Reshaping a nanobody against acylphosphatase

Target, acylphosphatase from Pancrustacea: MGVDDAHQIVSVEFEVYGHVQGVYFTKYCRDRAMELGLGGWVKNSKRGTIVGKVQGTKDQVENMVNWLSRTGSPGSKIERCELRDFEYLARQDFRGFSIRF

Starting nanobody, numbered sequentially along the chain: QVQLVESGGGLVQPGGSLRLSCAASGFDLRKSTMTWVRQAPGKGPEWIATINPFGRAYYADSTKGRFTISRDNAKNTLYLQMTSLKPEDTALYYCARRLTFTPDDLYFDYRGPGTQVTVSS

Structure prediction before any mutation:
């Protein structure tokens, strides 16, 4: 199995900076993740950022990270999206995608 | 400890080719967003190319079609293959590891010291 296989399962943590809280970002994030068939979670952080973890096929996780980095919710102003702890998994840890508080 | 060490620079004639290498240690290059940046004397840094953990590559318009970013995960090494080199490509080239996903910003946490490329007849 090649390390760049688009159907490989991957996991990544994200943190989105900018004017991103109070604009329904977590709701749109969950909806988008579910549309893409991804598992994980998202929440508003104490730092004023949006943080979370997303897992699924490499192609769809990439699609999600592009949304987190460029689009976000209506009314949001994304300054940057940081990624951490990128990993290859044999299987997802999450069956769905949830908003945490 | 993270280290990035570039090599492969040198003097080359216009139209020539060169491959730069960036040996990474202290982290898994495959799991990171990696970027090549160049800086000519008296100018600000210029983004050249990025490869993300998803394997997607992005290129600056100034070098698109002439430069190719790639990596060898077994050697933990990043490459920049340069062809059709021009005098305006003369610069210090360095690789960098980035936290941000955006391909063309210059926000990075580690960079190498760079390798000089000089294109002159």
């Amino acid at each position: 199995m090649g390390v760049d296989d688009a159907h490989q399962i991957v996991s990544v943590e994200f943190e989105v900076y900018g004017h991103v809280q109070g604009v329904y970002f977590t709701k749109y994030c969950r909806d988008r993740a579910m549309e893409l068939g991804l598992g994980g979670w998202v929440k508003n952080s104490k730092r004023g950022t949006i943080v979370g973890k997303v897992q699924g096929t490499k192609d769809q996780v990439e699609n999600m990270v592009n949304w987190l980095s460029r689009t976000g919710s209506p009314g949001s102003k994304i300054e940057r999206c940081e990624l951490r702890d990128f990993e290859y998994l044999a299987r997802q840890d999450f069956r769905g995608f949830s908003i945490r508080f | 400890q993270v280290q990035l060490v570039e090599s492969g620079g040198g003097l080359v004639q216009p139209g020539g080719s060169l491959r730069l290498s960036c040996a990474a240690s202290g982290f898994d290059l495959r799991k990171s967003t990696m970027t090549w940046v160049r800086q000519a004397p008296g100018k600000g840094p210029e983004w050249i190319a990025t490869i993300n953990p998803f394997g997607r590559a992005y290129y600056a318009d100034s070098t698109k079609g002439r430069f190719t970013i790639s990596r060898d995960n077994a050697k933990n090494t990043l490459y920049l293959q340069m062809t059709s080199l021009k005098p305006e490509d003369t610069a210090l080239y360095y690789c960098a590891r980035r936290l941000t996903f955006t391909p063309d910003d210059l926000y990075f946490d580690y960079r190498g010291p760079g390798t000089q490329v000089t294109v002159s007849s």

All structures here, and all judgments of whether a substitution helps, harms or preserves binding, are computed rather than measured.

Problem: What does Lys31Leu/Phe101Tyr, in the nanobody's CDR1 and CDR3 loops, do to predicted binding?

Solution: The modelled interaction gets stronger, and this candidate becomes the working design. Leu31 gives up lysine's salt bridge to target Glu87 but lies against target Tyr88 as well as Phe86. Tyr101 keeps the old ring's contacts, reaches target Ser69 and hydrogen-bonds to target Asn66. A nonpolar chain beside aromatic rings and a hydroxyl beside an amide are both plausible gains, though their effects cannot be separated.

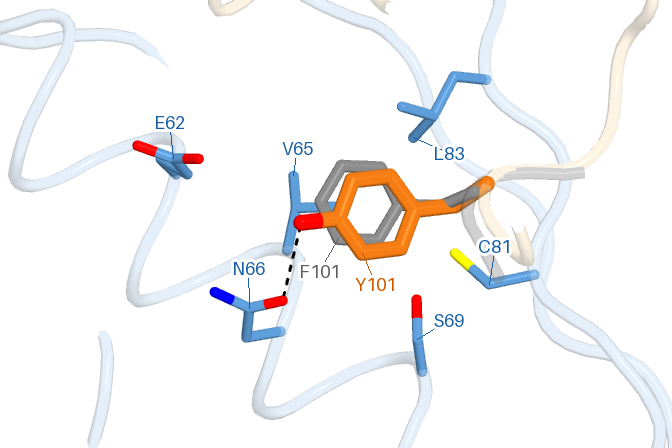
Phe101Tyr, with the old side chain gray and the new one orange, beside target Val65, Asn66, Ser69 and Leu83 in blue. These views use one predicted model apiece and draw its polar contacts as dashes; the text counts only contacts that most of the models share.

Problem: How does Leu99Val/Tyr101Ile, both in CDR3, compare with the working design?

Solution: Predicted binding weakens, so the pair is dropped. Backbone hydrogen bonds to target Cys81 and Leu83 survive, but Val99 loses target Arg84, and Ile101 loses target Asn66 and Ser69. The shorter, beta-branched side chains probably cannot reach as far across the target's strand and helix.

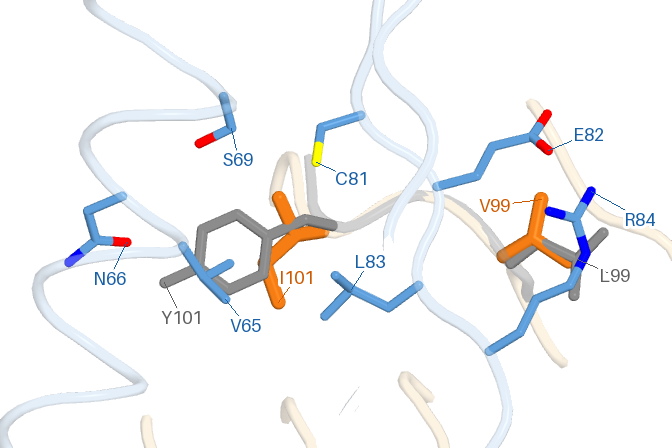
Leu99Val/Tyr101Ile with target Val65, Asn66, Glu82 and Arg84.

Problem: What follows from Pro53Leu/Phe54Tyr/Leu99Lys, spanning CDR2 and CDR3?

Solution: The modelled interaction gets much weaker, and the working design stays. Binder Pro53 and Phe54 had rested on target Phe86, with Phe54 also covering target Val61, Glu62 and Val65. Now the nanobody shifts: Leu53 and Lys99 have no stable partners, and Tyr54 only grazes target Thr57. Disruption of a close, largely nonpolar fit is a likely cause.

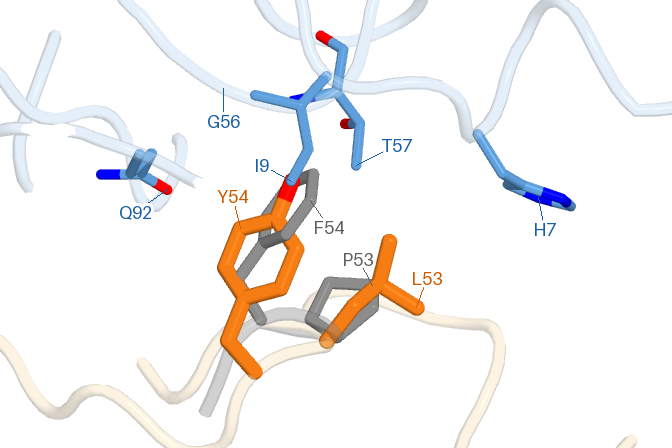
Pro53Leu/Phe54Tyr, with the old binder overlaid on the new pose, near target His7, Ile9 and Thr57.

Problem: Does Leu29Val/Tyr107Asp, in CDR1 and CDR3, alter the prediction?

Solution: It strengthens the modelled interaction, and both substitutions are carried forward. Binder position 29 has no lasting target contact before or after. Asp107 replaces an unengaged tyrosine and sits near target Glu82, where like charges should repel. Binder Phe54 picks up target Lys58, but the contacts do not clearly explain the gain.

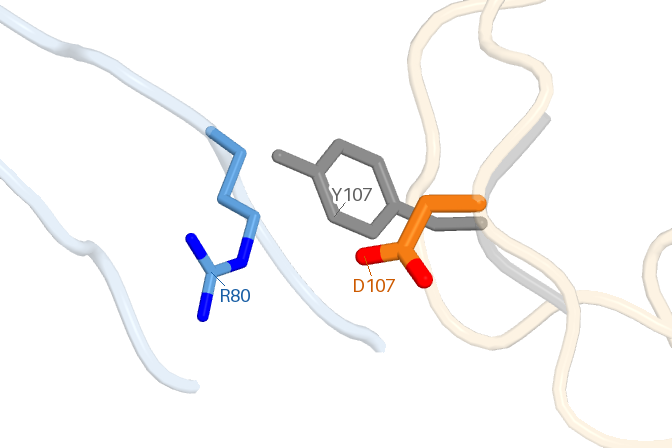
Tyr107Asp with target Arg80.

Problem: How does the CDR2 candidate Phe54Arg/Tyr58Ile fare?

Solution: Computed binding is far weaker, and the candidate is set aside. No reliable bound arrangement emerges. Binder Tyr58 had only brushed target Arg70, whereas Phe54 lay among target Lys58, Val61, Glu62, Val65 and Phe86. Putting a charge against those valines and that ring seems the likelier difficulty.

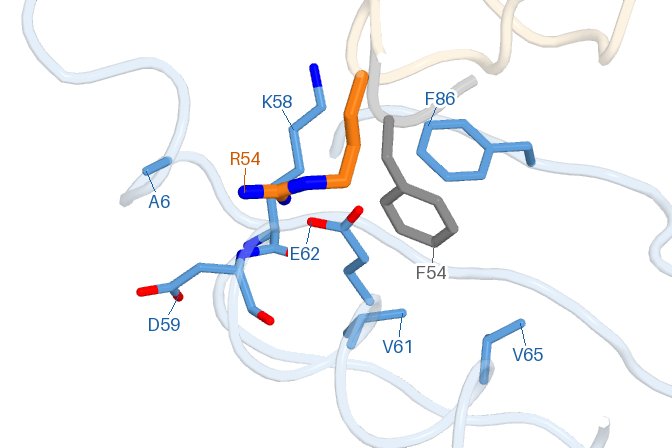
Phe54Arg, overlaid on the earlier pose, among target Lys58, Val61, Glu62, Val65 and Phe86.

Problem: What is the effect of Arg56Ser/Arg98Ser/Thr102Arg, across CDR2 and CDR3?

Solution: The modelled interaction weakens, and none of these is kept. Ser56 trades a salt bridge with target Glu62 for a hydrogen bond, and binder Asn52 also bonds to that glutamate. Binder position 98 stays unengaged, while Arg102 gains a hydrogen bond to the backbone of target Ser69. However, binder Leu99 loses target Arg84 and binder Tyr101 loses target Ser69, suggesting that CDR3 sits less snugly.

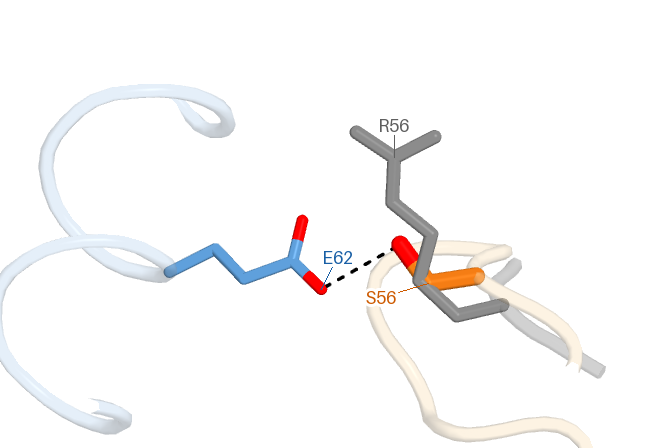
Arg56Ser beside target Glu62.

Problem: Arg30Lys/Tyr58Trp/Thr100Val changes each CDR. What happens?

Solution: Predicted binding falls sharply, leaving the working design in place. Lys30 loses arginine's contact with target Tyr88, Trp58 finds no steady partner, and Val100 meets target Arg80 as threonine did. Arginine's flat guanidinium group suits an aromatic neighbour, so its loss may matter, although the bulky tryptophan could also contribute.

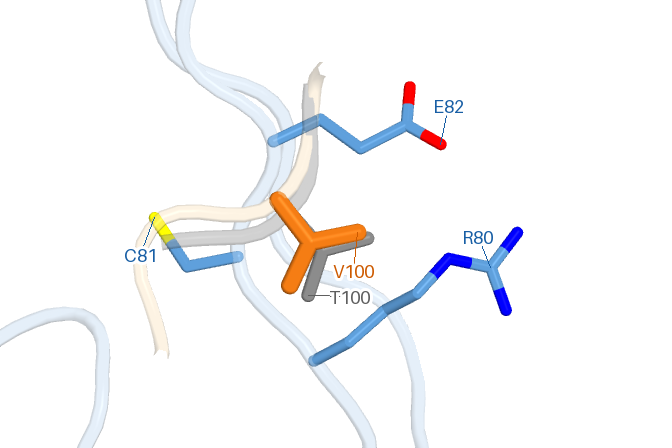
Thr100Val with target Arg80, Cys81 and Glu82.

Problem: Where does Arg98Ser/Thr100Val, within CDR3, leave the prediction?

Solution: The modelled interaction is about unchanged, and the pair is not adopted. Binder position 98 remains unengaged, and valine, similar in shape to threonine, preserves the contact with target Arg80. This suggests that the previous candidate's loss came from Arg30Lys, Tyr58Trp or both.

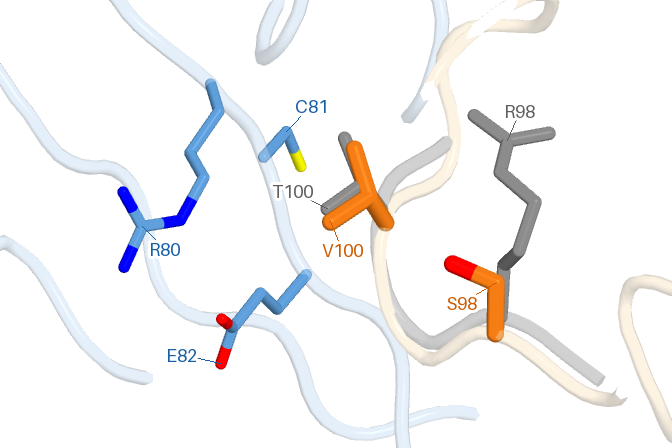
Arg98Ser/Thr100Val with target Arg80, Cys81 and Glu82.

Problem: What comes of Arg30Leu/Leu99His/Thr100Glu, in CDR1 and CDR3?

Solution: A much weaker modelled interaction rules this candidate out. Binder Arg30 had contacted target Tyr88, while binder Leu99 and Thr100 lay along target Arg80, Glu82 and Arg84. Glutamate might seem a natural partner for Arg80, but the candidate cannot be placed reliably, so the cause stays unresolved.

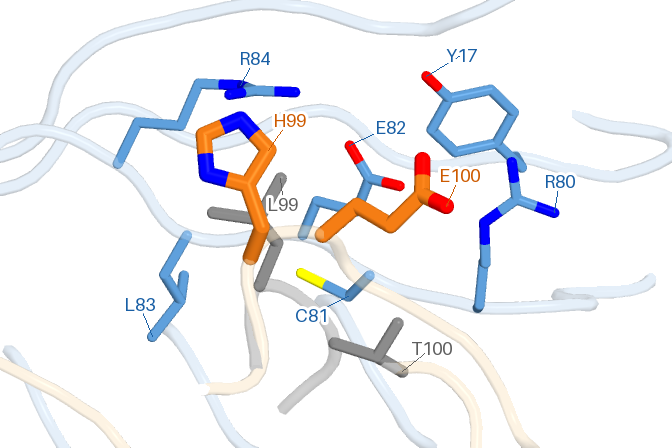
Leu99His/Thr100Glu, overlaid on the earlier pose, along target Arg80, Glu82 and Arg84.

Problem: How does the prediction respond to Leu31Ile/Phe54Arg/Thr100Ser, one substitution per CDR?

Solution: The modelled interaction becomes far weaker, and nothing is carried forward. With no dependable complex, the fate of binder Leu31's contacts with target Phe86 and Tyr88 is unknown. Ile31 and Ser100 are fairly conservative replacements, so suspicion again falls on exchanging the binder's Phe54 ring for a charge.

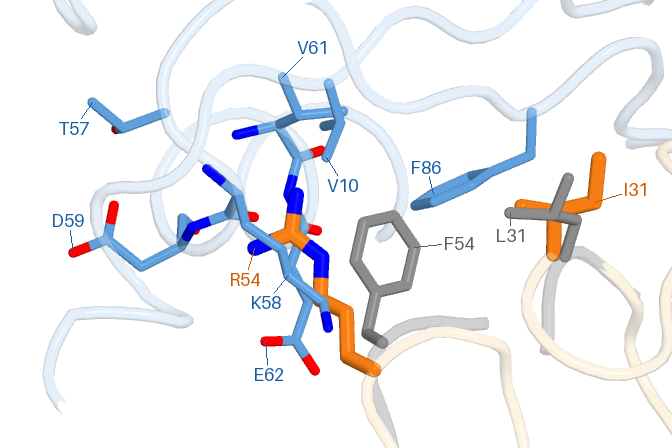
Leu31Ile/Phe54Arg, overlaid on the earlier pose, near target Lys58, Val61, Glu62 and Phe86.

Problem: Leu31Lys/Tyr101Phe/Asp107Tyr restores starting residues in CDR1 and CDR3. What results?

Solution: Expected binding is weaker, so the working design stands. Lys31 regains its salt bridge with target Glu87 but leaves target Tyr88. Phe101 keeps the ring contacts without the hydrogen bond to target Asn66, and Tyr107 has no stable partner. The salt bridge, even with a new hydrogen bond from binder Arg30 to target Tyr88, apparently does not repay the losses.

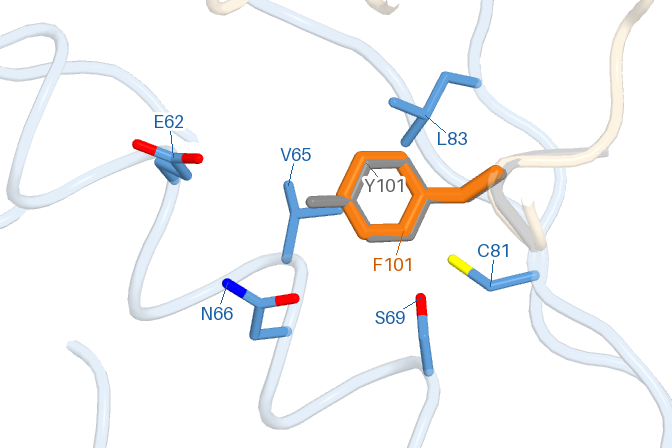
Tyr101Phe beside target Val65, Asn66, Ser69 and Leu83.

Problem: What does Phe54Leu/Asp107Gln, in CDR2 and CDR3, do?

Solution: It greatly weakens the modelled interaction and is discarded. Gln107 removes the like charge near target Glu82 and Leu54 remains nonpolar, yet no trustworthy placement is found. The patch around target Val61, Val65 and Phe86 may need a broad, flat ring, though losing binder Asp107 could matter too.

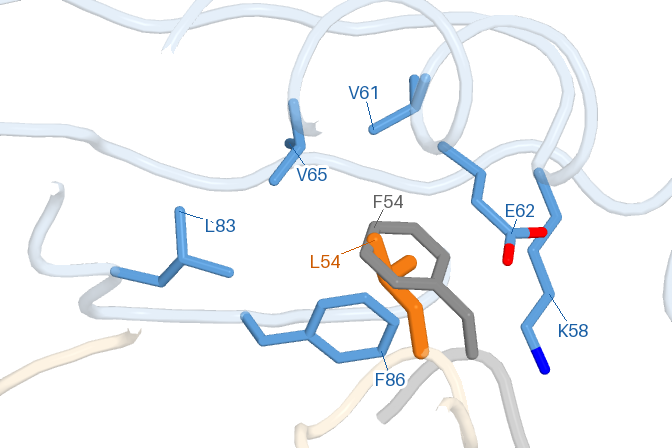
Phe54Leu among target Lys58, Val61, Glu62, Val65 and Phe86.

Problem: How does Asp28Ser/Ala57Ile/Thr100Val/Thr102Asp, spread over all the CDRs, compare?

Solution: The modelled interaction gets stronger, making this the working design. Binder positions 28 and 57 form no steady target contacts, and Val100 still leans on target Arg80. Asp102 skims target Ser69, which threonine did not steadily touch. These small contact differences leave the gain unexplained.

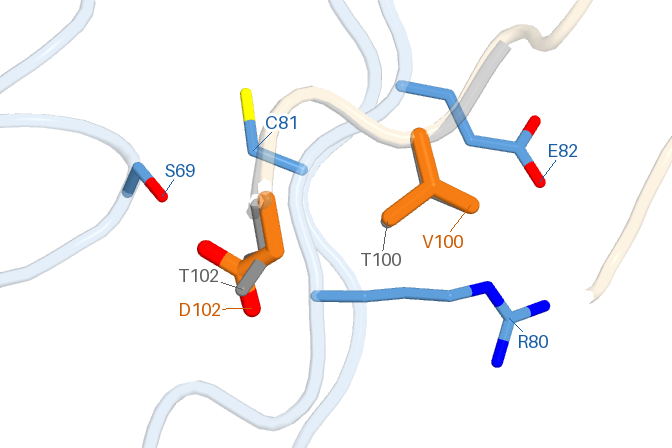
Thr100Val/Thr102Asp with target Ser69, Arg80, Cys81 and Glu82.

Problem: What is predicted for Arg30Val/Leu99Tyr/Val100Tyr/Asp102Arg, in CDR1 and CDR3?

Solution: Modelled binding is much weaker, and the candidate is dropped. Tyr99 adds a hydrogen bond to target Arg84, and Tyr100 reaches target Glu82 as well as Arg80. Against this, Val30 loses target Tyr88, and Arg102 brings a positive charge near target Arg70. The lost contact and the repulsion plausibly outweigh anything the tyrosines add.

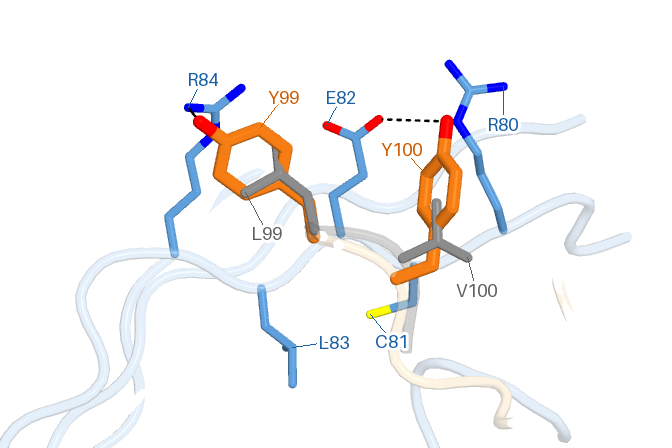
Leu99Tyr/Val100Tyr along target Arg80, Glu82 and Arg84.

Problem: Does Ser28Thr/Arg56Ser/Val100Ile, touching each CDR, shift the balance?

Solution: The modelled interaction holds roughly steady, and the working design is retained. Thr28 stays unengaged, and Ile100 keeps target Arg80. Ser56 replaces the salt bridge to target Glu62 with a hydrogen bond, joined by others from binder Asn52 and Tyr101. These may offset both the missing bridge and the contacts that binder Phe54 and Tyr101 lose with target Val65 and Ser69, respectively.

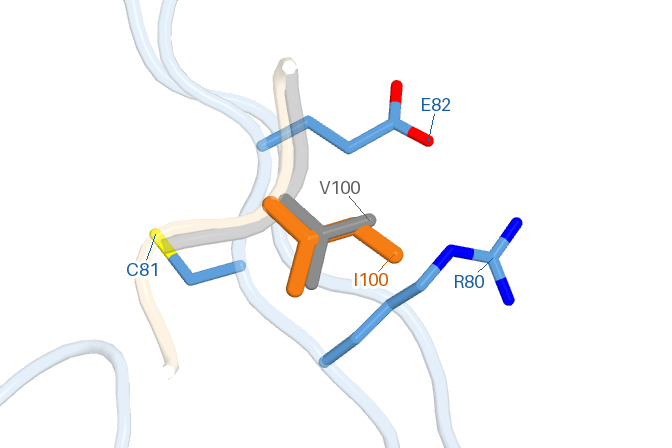
Val100Ile with target Arg80, Cys81 and Glu82.

Problem: What happens with Thr33Gln/Arg98Ser/Asp105Ser, in CDR1 and CDR3?

Solution: Predicted binding strengthens, and these substitutions join the working design. None of the positions touches the target consistently, before or after, so the contacts offer no explanation. An indirect effect on loop shape is possible.

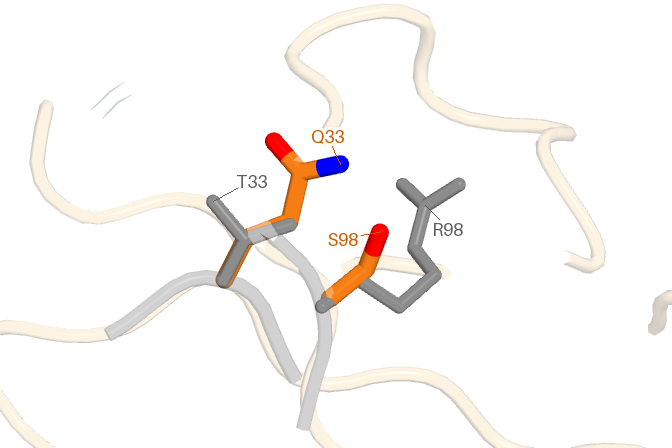
Thr33Gln/Arg98Ser, with no target residue close enough to be drawn.

Problem: How does Phe54His/Val100Ala/Tyr101Lys/Asp102Trp, in CDR2 and CDR3, fare?

Solution: The modelled interaction gets far weaker, so the working design is unchanged. The nanobody has no convincing position on the target. Its Phe54 and Tyr101 had both covered target Val65, and a smaller, polar histidine and a charged lysine probably suit that surface poorly. The other substitutions may share the blame.

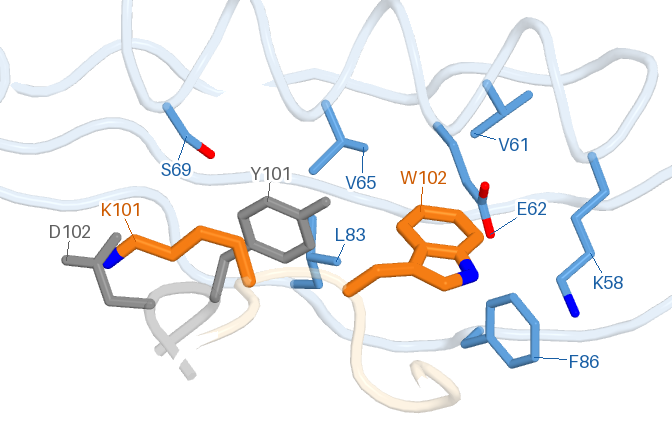
Tyr101Lys/Asp102Trp with target Glu62, Val65, Ser69 and Leu83.

Problem: What is the effect of Phe54Gly/Tyr101Phe, in the same loops?

Solution: Computed binding drops steeply, and the pair is not kept. No reliable complex is predicted. Gly54 has no side chain to cover target Val61, Val65 and Phe86, and Phe101 lacks the hydroxyl for target Asn66. Since earlier designs with Phe101 retained a modelled interface, glycine is the likelier main cause.

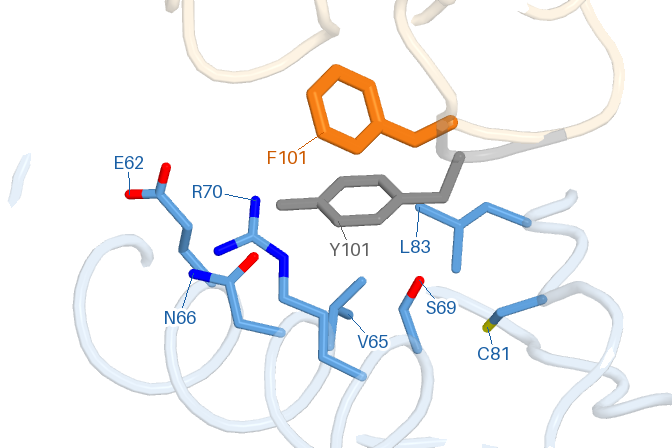
Tyr101Phe, overlaid on the earlier pose, beside target Val65, Asn66, Ser69 and Leu83.

The best design overall is the one completed by Thr33Gln/Arg98Ser/Asp105Ser, with a modelled interaction far stronger than the starting nanobody's and a confidently predicted interface.

Its sequence: QVQLVESGGGLVQPGGSLRLSCAASGFSVRLSQMTWVRQAPGKGPEWIATINPFGRIYYADSTKGRFTISRDNAKNTLYLQMTSLKPEDTALYYCARSLVYDPDSLDFDYRGPGTQVTVSS

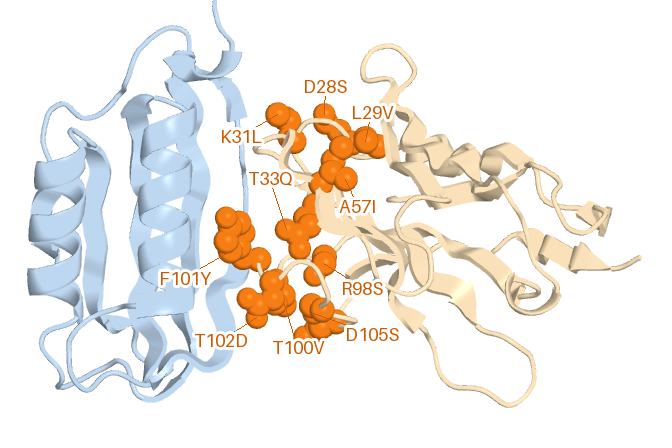
The whole final complex, with the target pale blue, the binder pale orange and side chains that differ from the start as orange spheres.

Against this target, the predictions favor a binder with aromatic side chains at positions 54 and 101. Phe54 covers the patch around target Val61, Val65 and Phe86, and every candidate replacing it fares far worse, though always alongside other substitutions. Tyr101 spans target Val65 and Leu83 and hydrogen-bonds to target Asn66. The backbones of binder residues 99 and 101 pair with the target strand at Leu83 and Cys81, with leucine favored at 99 and threonine, valine or isoleucine accepted at 100. Binder Arg30, Leu31 and Pro53 supply flat or nonpolar surfaces for target Phe86 and Tyr88. Binder Arg56 pairs with target Glu62, although hydrogen bonds may stand in for that salt bridge.

The predictions disfavor candidates with smaller or more polar residues at binder position 54, nonaromatic residues at 101, replacements for Arg30 or Leu99, or arginine at 102 near target Arg70. They also favor some changes outside the direct contacts, so the surrounding loop positions are worth varying while the central side chains are preserved.